Fitting an antibody to the helical face of a dioxygenase

How can one antibody cover exposed hydrophobic side chains and also accommodate the arginine, lysine and glutamate beside them? That is the problem posed by a mostly helical site on an extradiol ring-cleavage dioxygenase from Oceanospirillaceae. All structures and binding outcomes here are computed predictions, untested by experiment.

Target sequence: MKRDVIERVLWSLSIDRFSKVKFKENPNKFLMRFALEDADIEKILSFDVKALQEMGVNPMLTMGYWVEMSPDKSMRTYNQKLGSDGVHSASIKG

Starting antibody Fv: VH: QVQLVQSGAEVKKPGASVKVSCKGSGYNIFFYNMHWVRQAPGQRLEWIGEIYALLNYRKYNQKFKGRVTLTVDISASTAYMELSSLRSEDTAVYYCARDGPTIGGYEGFDIWGQGTLVTVSS VL: DVVMTQSPLSLPVTPGEPASISCRSSQSLVEEDGDTFFNWYLQKPGQSPQLLIYGIDNRASGVPDRFSGSGSGTDFTLKISRVEAEDVGVYYCMQESPSTITFGQGTKVEIK

Here is the predicted structure of the unmutated complex.
Amino acid sequence: MKRDVIERVLWSLSIDRFSKVKFKENPNKFLMRFALEDADIEKILSFDVKALQEMGVNPMLTMGYWVEMSPDKSMRTYNQKLGSDGVHSASIKG
Amino acid sequence: QVQLVQSGAEVKKPGASVKVSCKGSGYNIFFYNMHWVRQAPGQRLEWIGEIYALLNYRKYNQKFKGRVTLTVDISASTAYMELSSLRSEDTAVYYCARDGPTIGGYEGFDIWGQGTLVTVSS
Amino acid sequence: DVVMTQSPLSLPVTPGEPASISCRSSQSLVEEDGDTFFNWYLQKPGQSPQLLIYGIDNRASGVPDRFSGSGSGTDFTLKISRVEAEDVGVYYCMQESPSTITFGQGTKVEIK
């Protein structure tokens, strides 16, 4: 259930221009609209993609969120935060 | 240096299908929404739909739902638009366009392909 | 659907003079939370469209400051303070709603 809410947030931030704008304007206010615990809000806002994936969040959603919203956006840094080089471009066809 | 290069002009008969390609270079098309827009002679631009390869997400203008299919071949860095059951009203220039930089979220279609003329004639 | 109506549809201009193009939507483009997704595109002769103005009044990268946008609700305007020969082409307004994207009919700007 917690994973499903997080995935819904990241999905919206990846495909919905209105959500992207609202998140960039006030990320905390945007996230408060969802049934998220404070710990999960912190993982999202700190770009803790490793912790999100350890919860079972879809790696494509965390990758999309990183590319879209993170300050750095580099895939090198993303892979370092995950502790491996193998998550990038994983199975696209599912 | 970001470019979208489309396949060449097509002449089709009514009832046929057409598949237009759009190859991206200078960026990774996997991470950006790709839109398709057409312009019939003397007519306004008309939005066909969009695809986001990373999430396997598609949205179509309802006018074209059932006749249009958007796909992406990531290994070829190429997006495709297929339009079936062609009729003379489908004669148009078809464009692919990248949804703009994600920073800010407002920027619209910042890079466009050169266009592909599809002529449907009997 | 949201219908976008431009005027004029044809705009002959003399270089150095100002130009103004209107775009009117069939319904308000202001969402409940105040956001409006409204853009202008320029299609120069023989070229694909290019982004000119986004979010009503923001110039896209590389667009000269002689171009400006304004408006709210249902009424939007593109202004060119001093038209140059390179500004000829067809100008389109565009709106994005959650369900669809629609364009105006275009305004052809040409040197008279």

HC and LC mark the antibody's heavy and light chains, each numbered sequentially, and residues without a chain label belong to the target. Each trial is compared with the parent sequence, the best design up to that point, and its changes carry forward only where stated.

1. Problem: What happens with HC L55->Y in CDR-H2 and HC I103->Y in CDR-H3? Solution: Predicted binding is reduced. In the parent sequence, HC L55 rests against W11 and L61, and HC I103 against K73. The variant cannot be placed reliably, so contacts do not reveal which tyrosine is responsible.

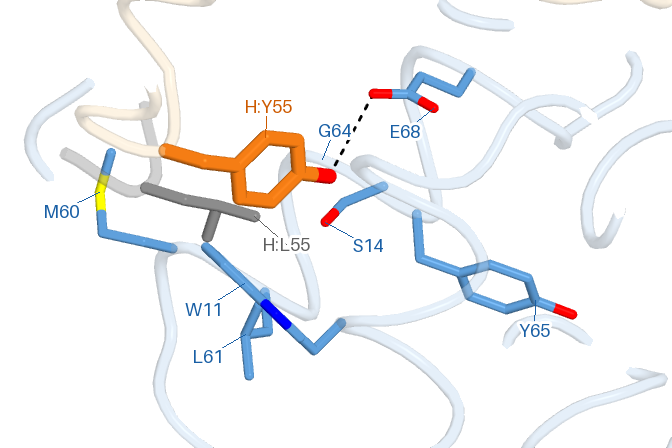
HC L55->Y is shown near W11, M60 and L61, with the old side chain gray, the new one orange and target residues blue. In every panel, a dashed line is a polar contact in that particular model; the text counts only contacts that most of the models share.

2. Problem: How does HC Y52->R, in CDR-H2, fare? Solution: It is expected to reduce affinity sharply. The tyrosine lies against S14, while the arginine variant has no dependable pose. Trading a ring for a positive charge may suit this already basic surface poorly.

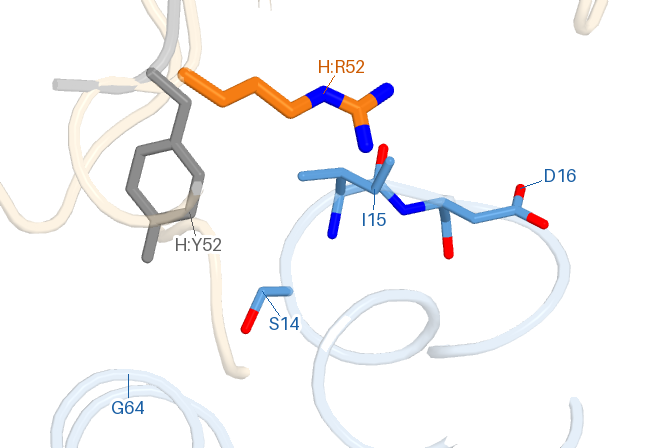
HC Y52->R is overlaid on the parent sequence's pose, beside S14, I15 and D16.

3. Problem: What comes of shortening an acid in CDR-L1 with LC E31->D? Solution: Predicted binding is improved. The glutamate leans on F18, whereas the aspartate forms a salt bridge with K22. The shorter chain probably positions its charge better, outweighing losses that include the backbone hydrogen bond from LC D33 to K22. The change enters the parent sequence.

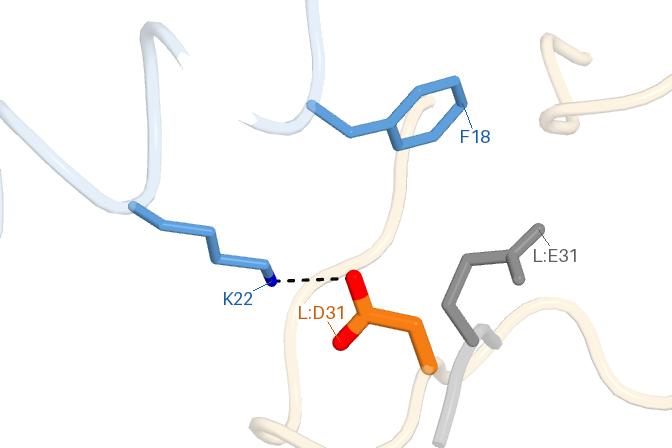
LC E31->D is shown with F18 and K22.

4. Problem: What does HC G108->N do in CDR-H3? Solution: It is expected to enhance affinity. Glycine only grazes R17, but asparagine packs against it, and HC T102 gains a hydrogen bond to K24. A small polar side chain plausibly fills space beside the arginine. This change is kept.

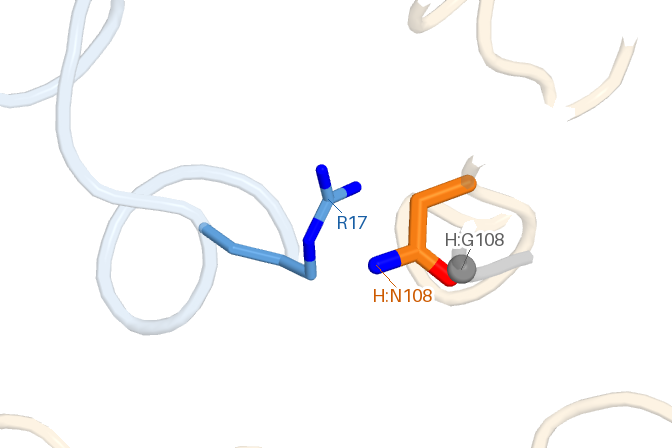
HC G108->N appears beside R17.

5. Problem: What if HC T102->S in CDR-H3 accompanies LC D31->W in CDR-L1? Solution: Predicted binding is greatly reduced. Serine keeps the threonine's hydrogen bonds to K24 and E68, except for the backbone bond to K24. Tryptophan gives up the K22 salt bridge to lie on F18, and LC D33 also loses its bridge to K22. Lost charge pairing is a likely cost, though this trial cannot separate the changes.

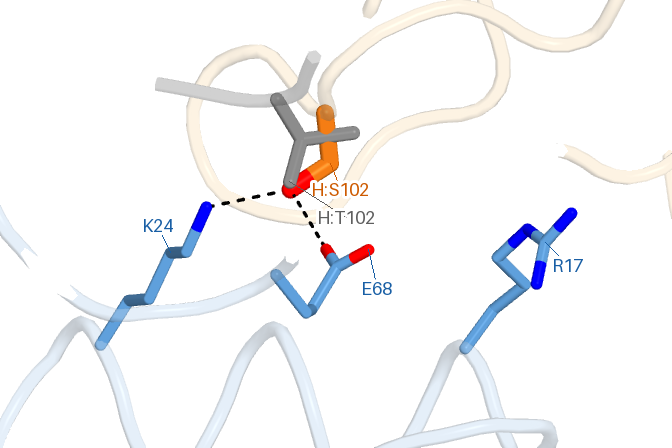
HC T102->S is drawn with R17, K24 and E68.

6. Problem: What follows when HC D99->Q puts an amide in place of a CDR-H3 acid? Solution: Expected affinity is reduced. The aspartate's salt bridge with R17 gives way to glancing contact with R17 and K20. HC E50 pairs with R17 instead, but the positive HC K59 also comes close, and HC T102 loses its hydrogen bonds to K24. The substitute pairing apparently does not compensate.

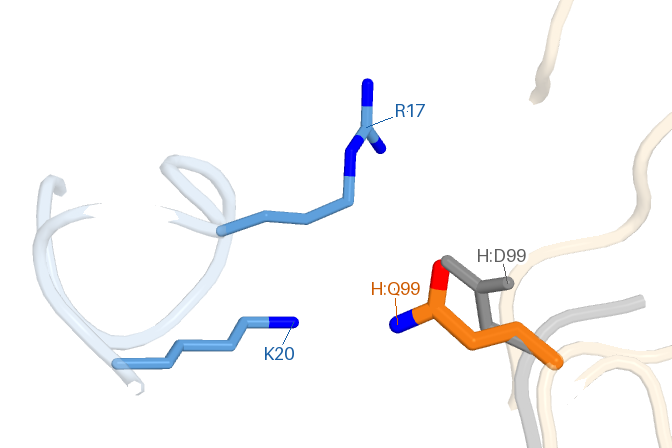
HC D99->Q is shown near R17 and K20.

7. Problem: How do HC F31->V in CDR-H1 and HC Y52->T in CDR-H2 perform together? Solution: They are expected to reduce affinity. Valine keeps the phenylalanine's contact with V67 but loses M63, while threonine keeps the tyrosine's contact with I15 but loses S14. Both seem too short to cover what the rings cover, and either could account for the result.

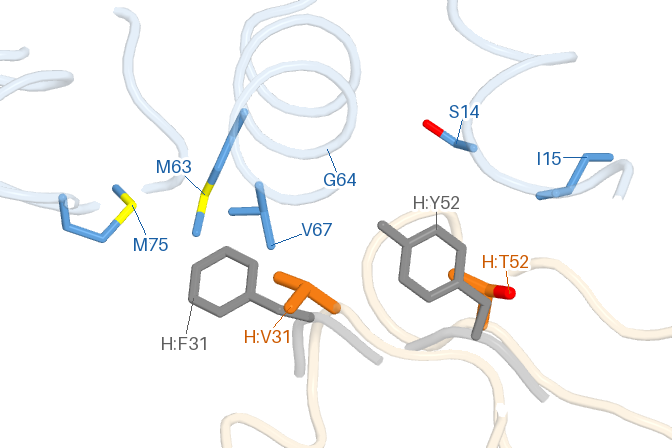
HC F31->V and HC Y52->T appear with S14, I15, M63 and V67.

8. Problem: What is the effect of LC D31->Q in CDR-L1? Solution: Predicted binding is sharply reduced. No trustworthy pose emerges, but a neutral amide cannot reproduce the aspartate's salt bridge with K22. Taken with glutamate and tryptophan, this suggests that both charge and short reach matter here.

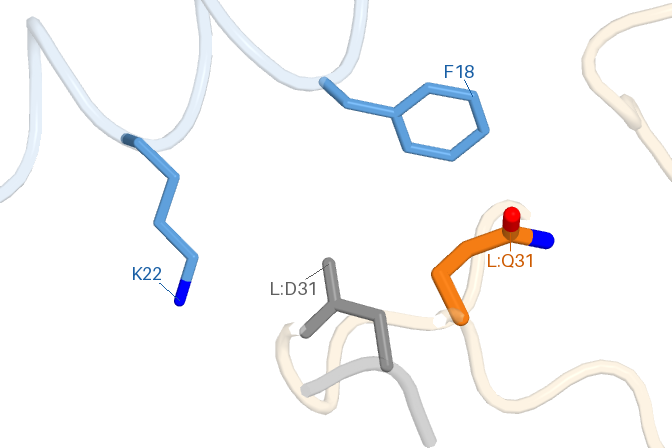
LC D31->Q is drawn beside F18 and K22.

9. Problem: What about HC I103->D in CDR-H3 with LC D35->Y in CDR-L1? Solution: The pair is expected to enhance affinity. LC D35 pairs with K22 but sits near the like-charged E25; tyrosine instead lies across V21, K22 and E25 and hydrogen-bonds to E25. HC D103 only brushes K24, losing the isoleucine's backbone hydrogen bond. Relieved repulsion and broader packing may explain the gain, although neither change is tested alone. Both carry forward.

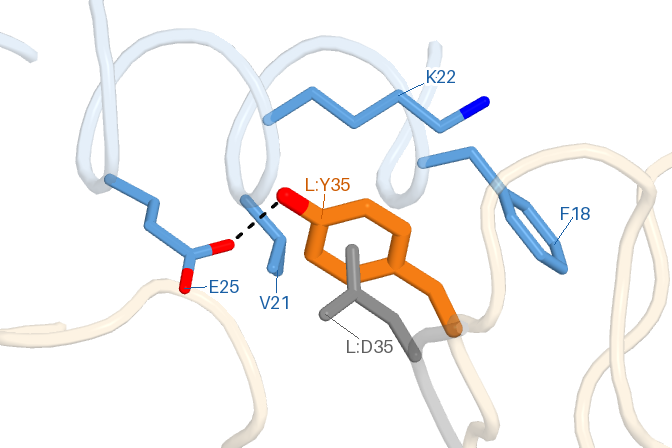
LC D35->Y is shown among F18, V21, K22 and E25.

10. Problem: How does the site respond to HC L55->W in CDR-H2? Solution: Predicted binding is greatly reduced. Tryptophan retains the leucine's contacts with W11, M60 and L61 and adds S14, I15 and G64. However, HC F31 comes away from M63, V67 and M75. The bulky ring may gain its own contacts by unseating a neighbouring loop.

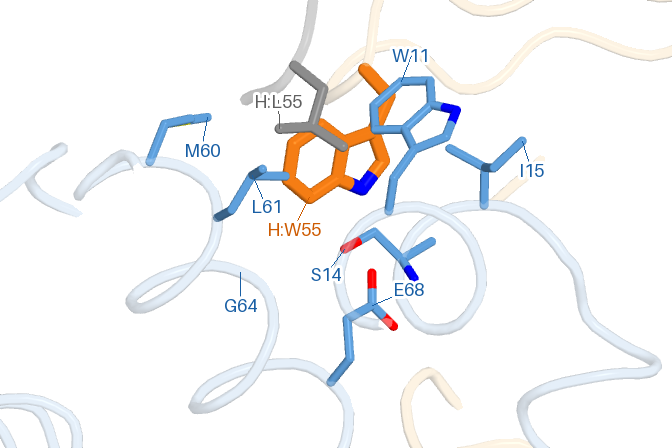
HC L55->W appears with W11, S14, I15, M60, L61 and G64.

11. Problem: What results from HC F31->L in CDR-H1 plus HC N108->G in CDR-H3? Solution: Expected affinity is reduced. Leucine still meets M63 and V67 but misses M75, and glycine gives up the asparagine's packing against R17. The latter loss agrees with trial 4, leaving the leucine's own effect uncertain.

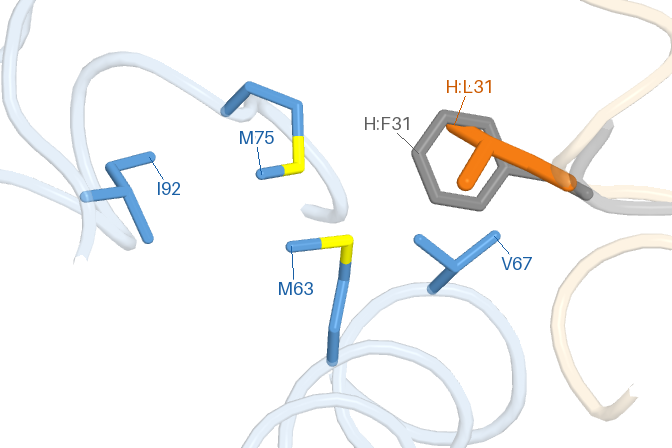
HC F31->L is drawn with M63, V67, M75 and I92.

12. Problem: Where do LC F37->W in CDR-L1 and LC E96->Y in CDR-L3 lead? Solution: Predicted binding is reduced. Tryptophan stays on F18 and V21 but leaves R17. Tyrosine touches R17 and F18 but cannot supply the glutamate's salt bridge. Poorer engagement of R17 is a plausible cause, to which either change could contribute.

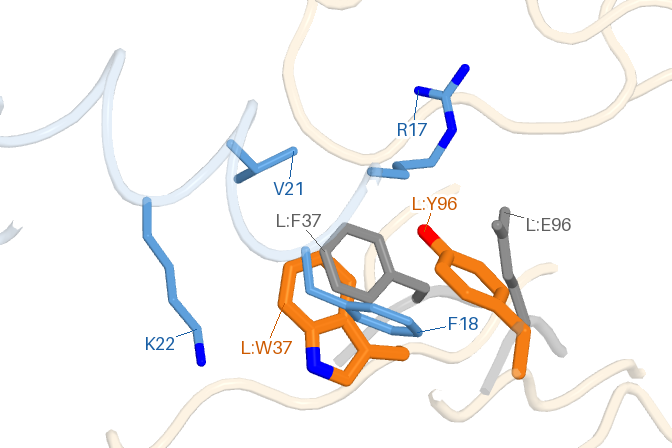
LC F37->W and LC E96->Y are shown around R17, F18 and V21.

13. Problem: What does HC T102->S in CDR-H3 do alone? Solution: Predicted binding is essentially unchanged, and threonine stays. Serine preserves the backbone hydrogen bond to K24 and drops the side-chain one, apparently at little cost. This points to LC D31->W as the main liability in trial 5, although the parent sequence differs.

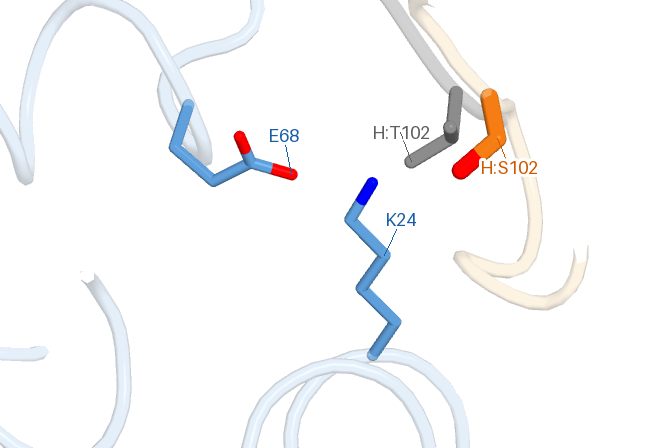
HC T102->S appears near K24 and E68.

14. Problem: What if HC L55->Y in CDR-H2 is combined with HC N108->W in CDR-H3? Solution: The combination is expected to reduce affinity severely. Tryptophan packs against R17, as asparagine does. Tyrosine abandons W11, M60 and L61 for S14 and G64, and HC F31 loses M63 and M75. The resemblance to trial 10 suggests crowding at HC position 55, without clearing the tryptophan.

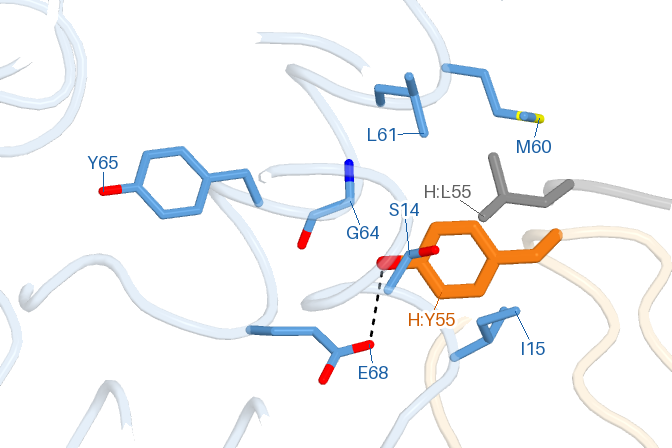
HC L55->Y is drawn among S14, M60, L61 and G64.

15. Problem: How does HC L54->D in CDR-H2 compare with the parent sequence? Solution: Predicted binding is greatly reduced. Leucine nestles against M60, M63 and G64, and the aspartate variant yields no reliable placement. Burying a carboxylate on this nonpolar patch would probably cost hydration energy with little in return.

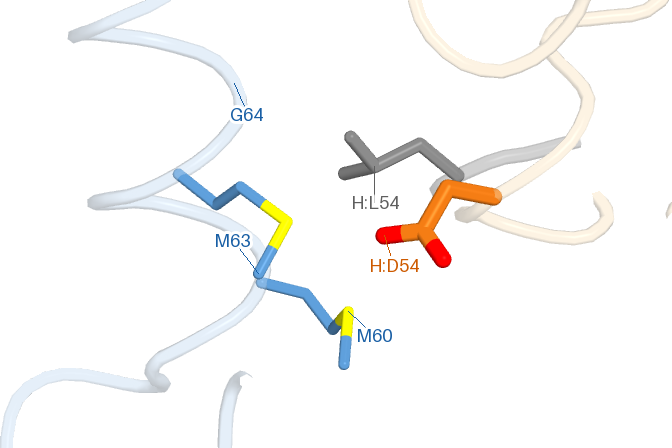
HC L54->D is overlaid on the parent sequence's pose, beside M60, M63 and G64.

16. Problem: What happens when LC D33->K reverses a charge in CDR-L1? Solution: Expected affinity is sharply reduced. Aspartate forms salt bridges with the target's K22 and R33. Lysine loses both, rests on F18 and brings positive charge near R33, while the bridge from LC D31 to K22 also disappears. Repulsion appears to replace attraction.

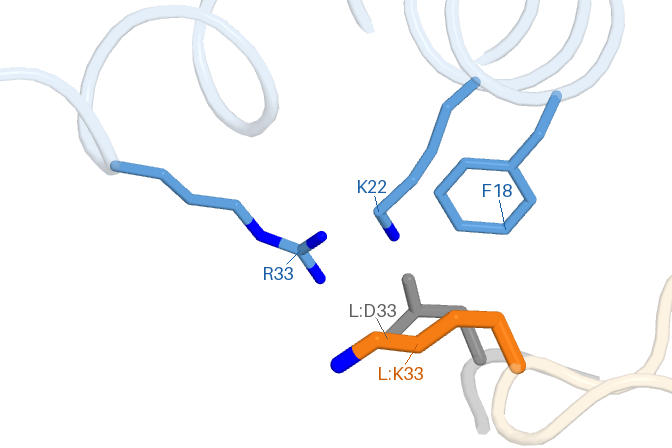
LC D33->K is shown with the target's F18, K22 and R33.

17. Problem: What does LC F37->L do in CDR-L1? Solution: Predicted binding is improved, and the change is kept. Leucine touches R17, F18 and V21 just as phenylalanine does, so its own contacts do not explain the gain. Elsewhere, LC Y35 reaches F18 and HC F30 reaches I92, perhaps because the smaller side chain lets the surfaces settle together.

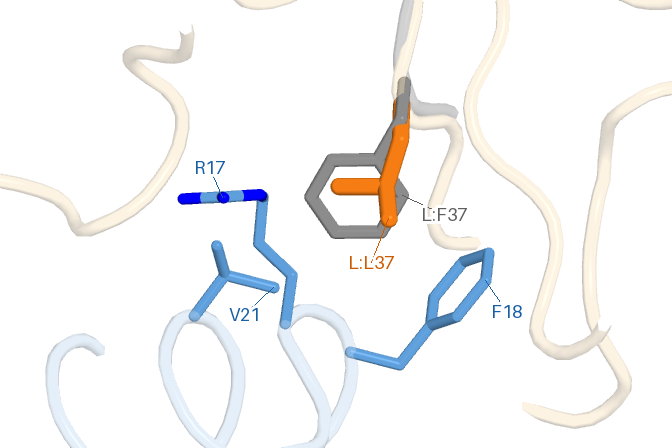
LC F37->L appears beside R17, F18 and V21.

The best design overall carries HC I103->D, HC G108->N, LC E31->D, LC D35->Y and LC F37->L. Its interface is modelled with confidence, and its predicted binding is greatly improved over the start.

Final sequence: VH: QVQLVQSGAEVKKPGASVKVSCKGSGYNIFFYNMHWVRQAPGQRLEWIGEIYALLNYRKYNQKFKGRVTLTVDISASTAYMELSSLRSEDTAVYYCARDGPTDGGYENFDIWGQGTLVTVSS VL: DVVMTQSPLSLPVTPGEPASISCRSSQSLVDEDGYTLFNWYLQKPGQSPQLLIYGIDNRASGVPDRFSGSGSGTDFTLKISRVEAEDVGVYYCMQESPSTITFGQGTKVEIK

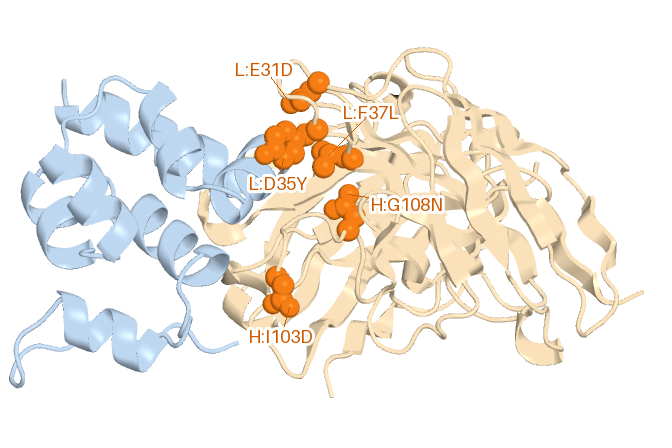
The whole final complex shows the target in pale blue, the antibody in pale orange and side chains that differ from the start as orange spheres.

What, then, does this target want? On its hydrophobic patch, the predictions favor leucines at HC positions 54 and 55, together covering W11, M60, L61, M63 and G64. They also favor keeping the nearby rings, HC F31 against M63, V67 and M75 and HC Y52 against S14, though the evidence for HC F31 comes from paired changes.

On its basic side, the predictions favor well-placed acids: HC D99 and LC E96 for R17, LC D31 for K22, and LC D33 for K22 and R33. Modest side chains, HC N108 and LC L37, pack around R17, while the neutral donor LC Y35 meets E25. HC position 102 accepts threonine or serine, each bonding to K24 through its backbone. The predictions disfavor aromatic bulk at HC position 55, an acid at HC position 54, arginine at HC position 52, and neutralizing or reversing the acids that the final design sets against R17 and K22.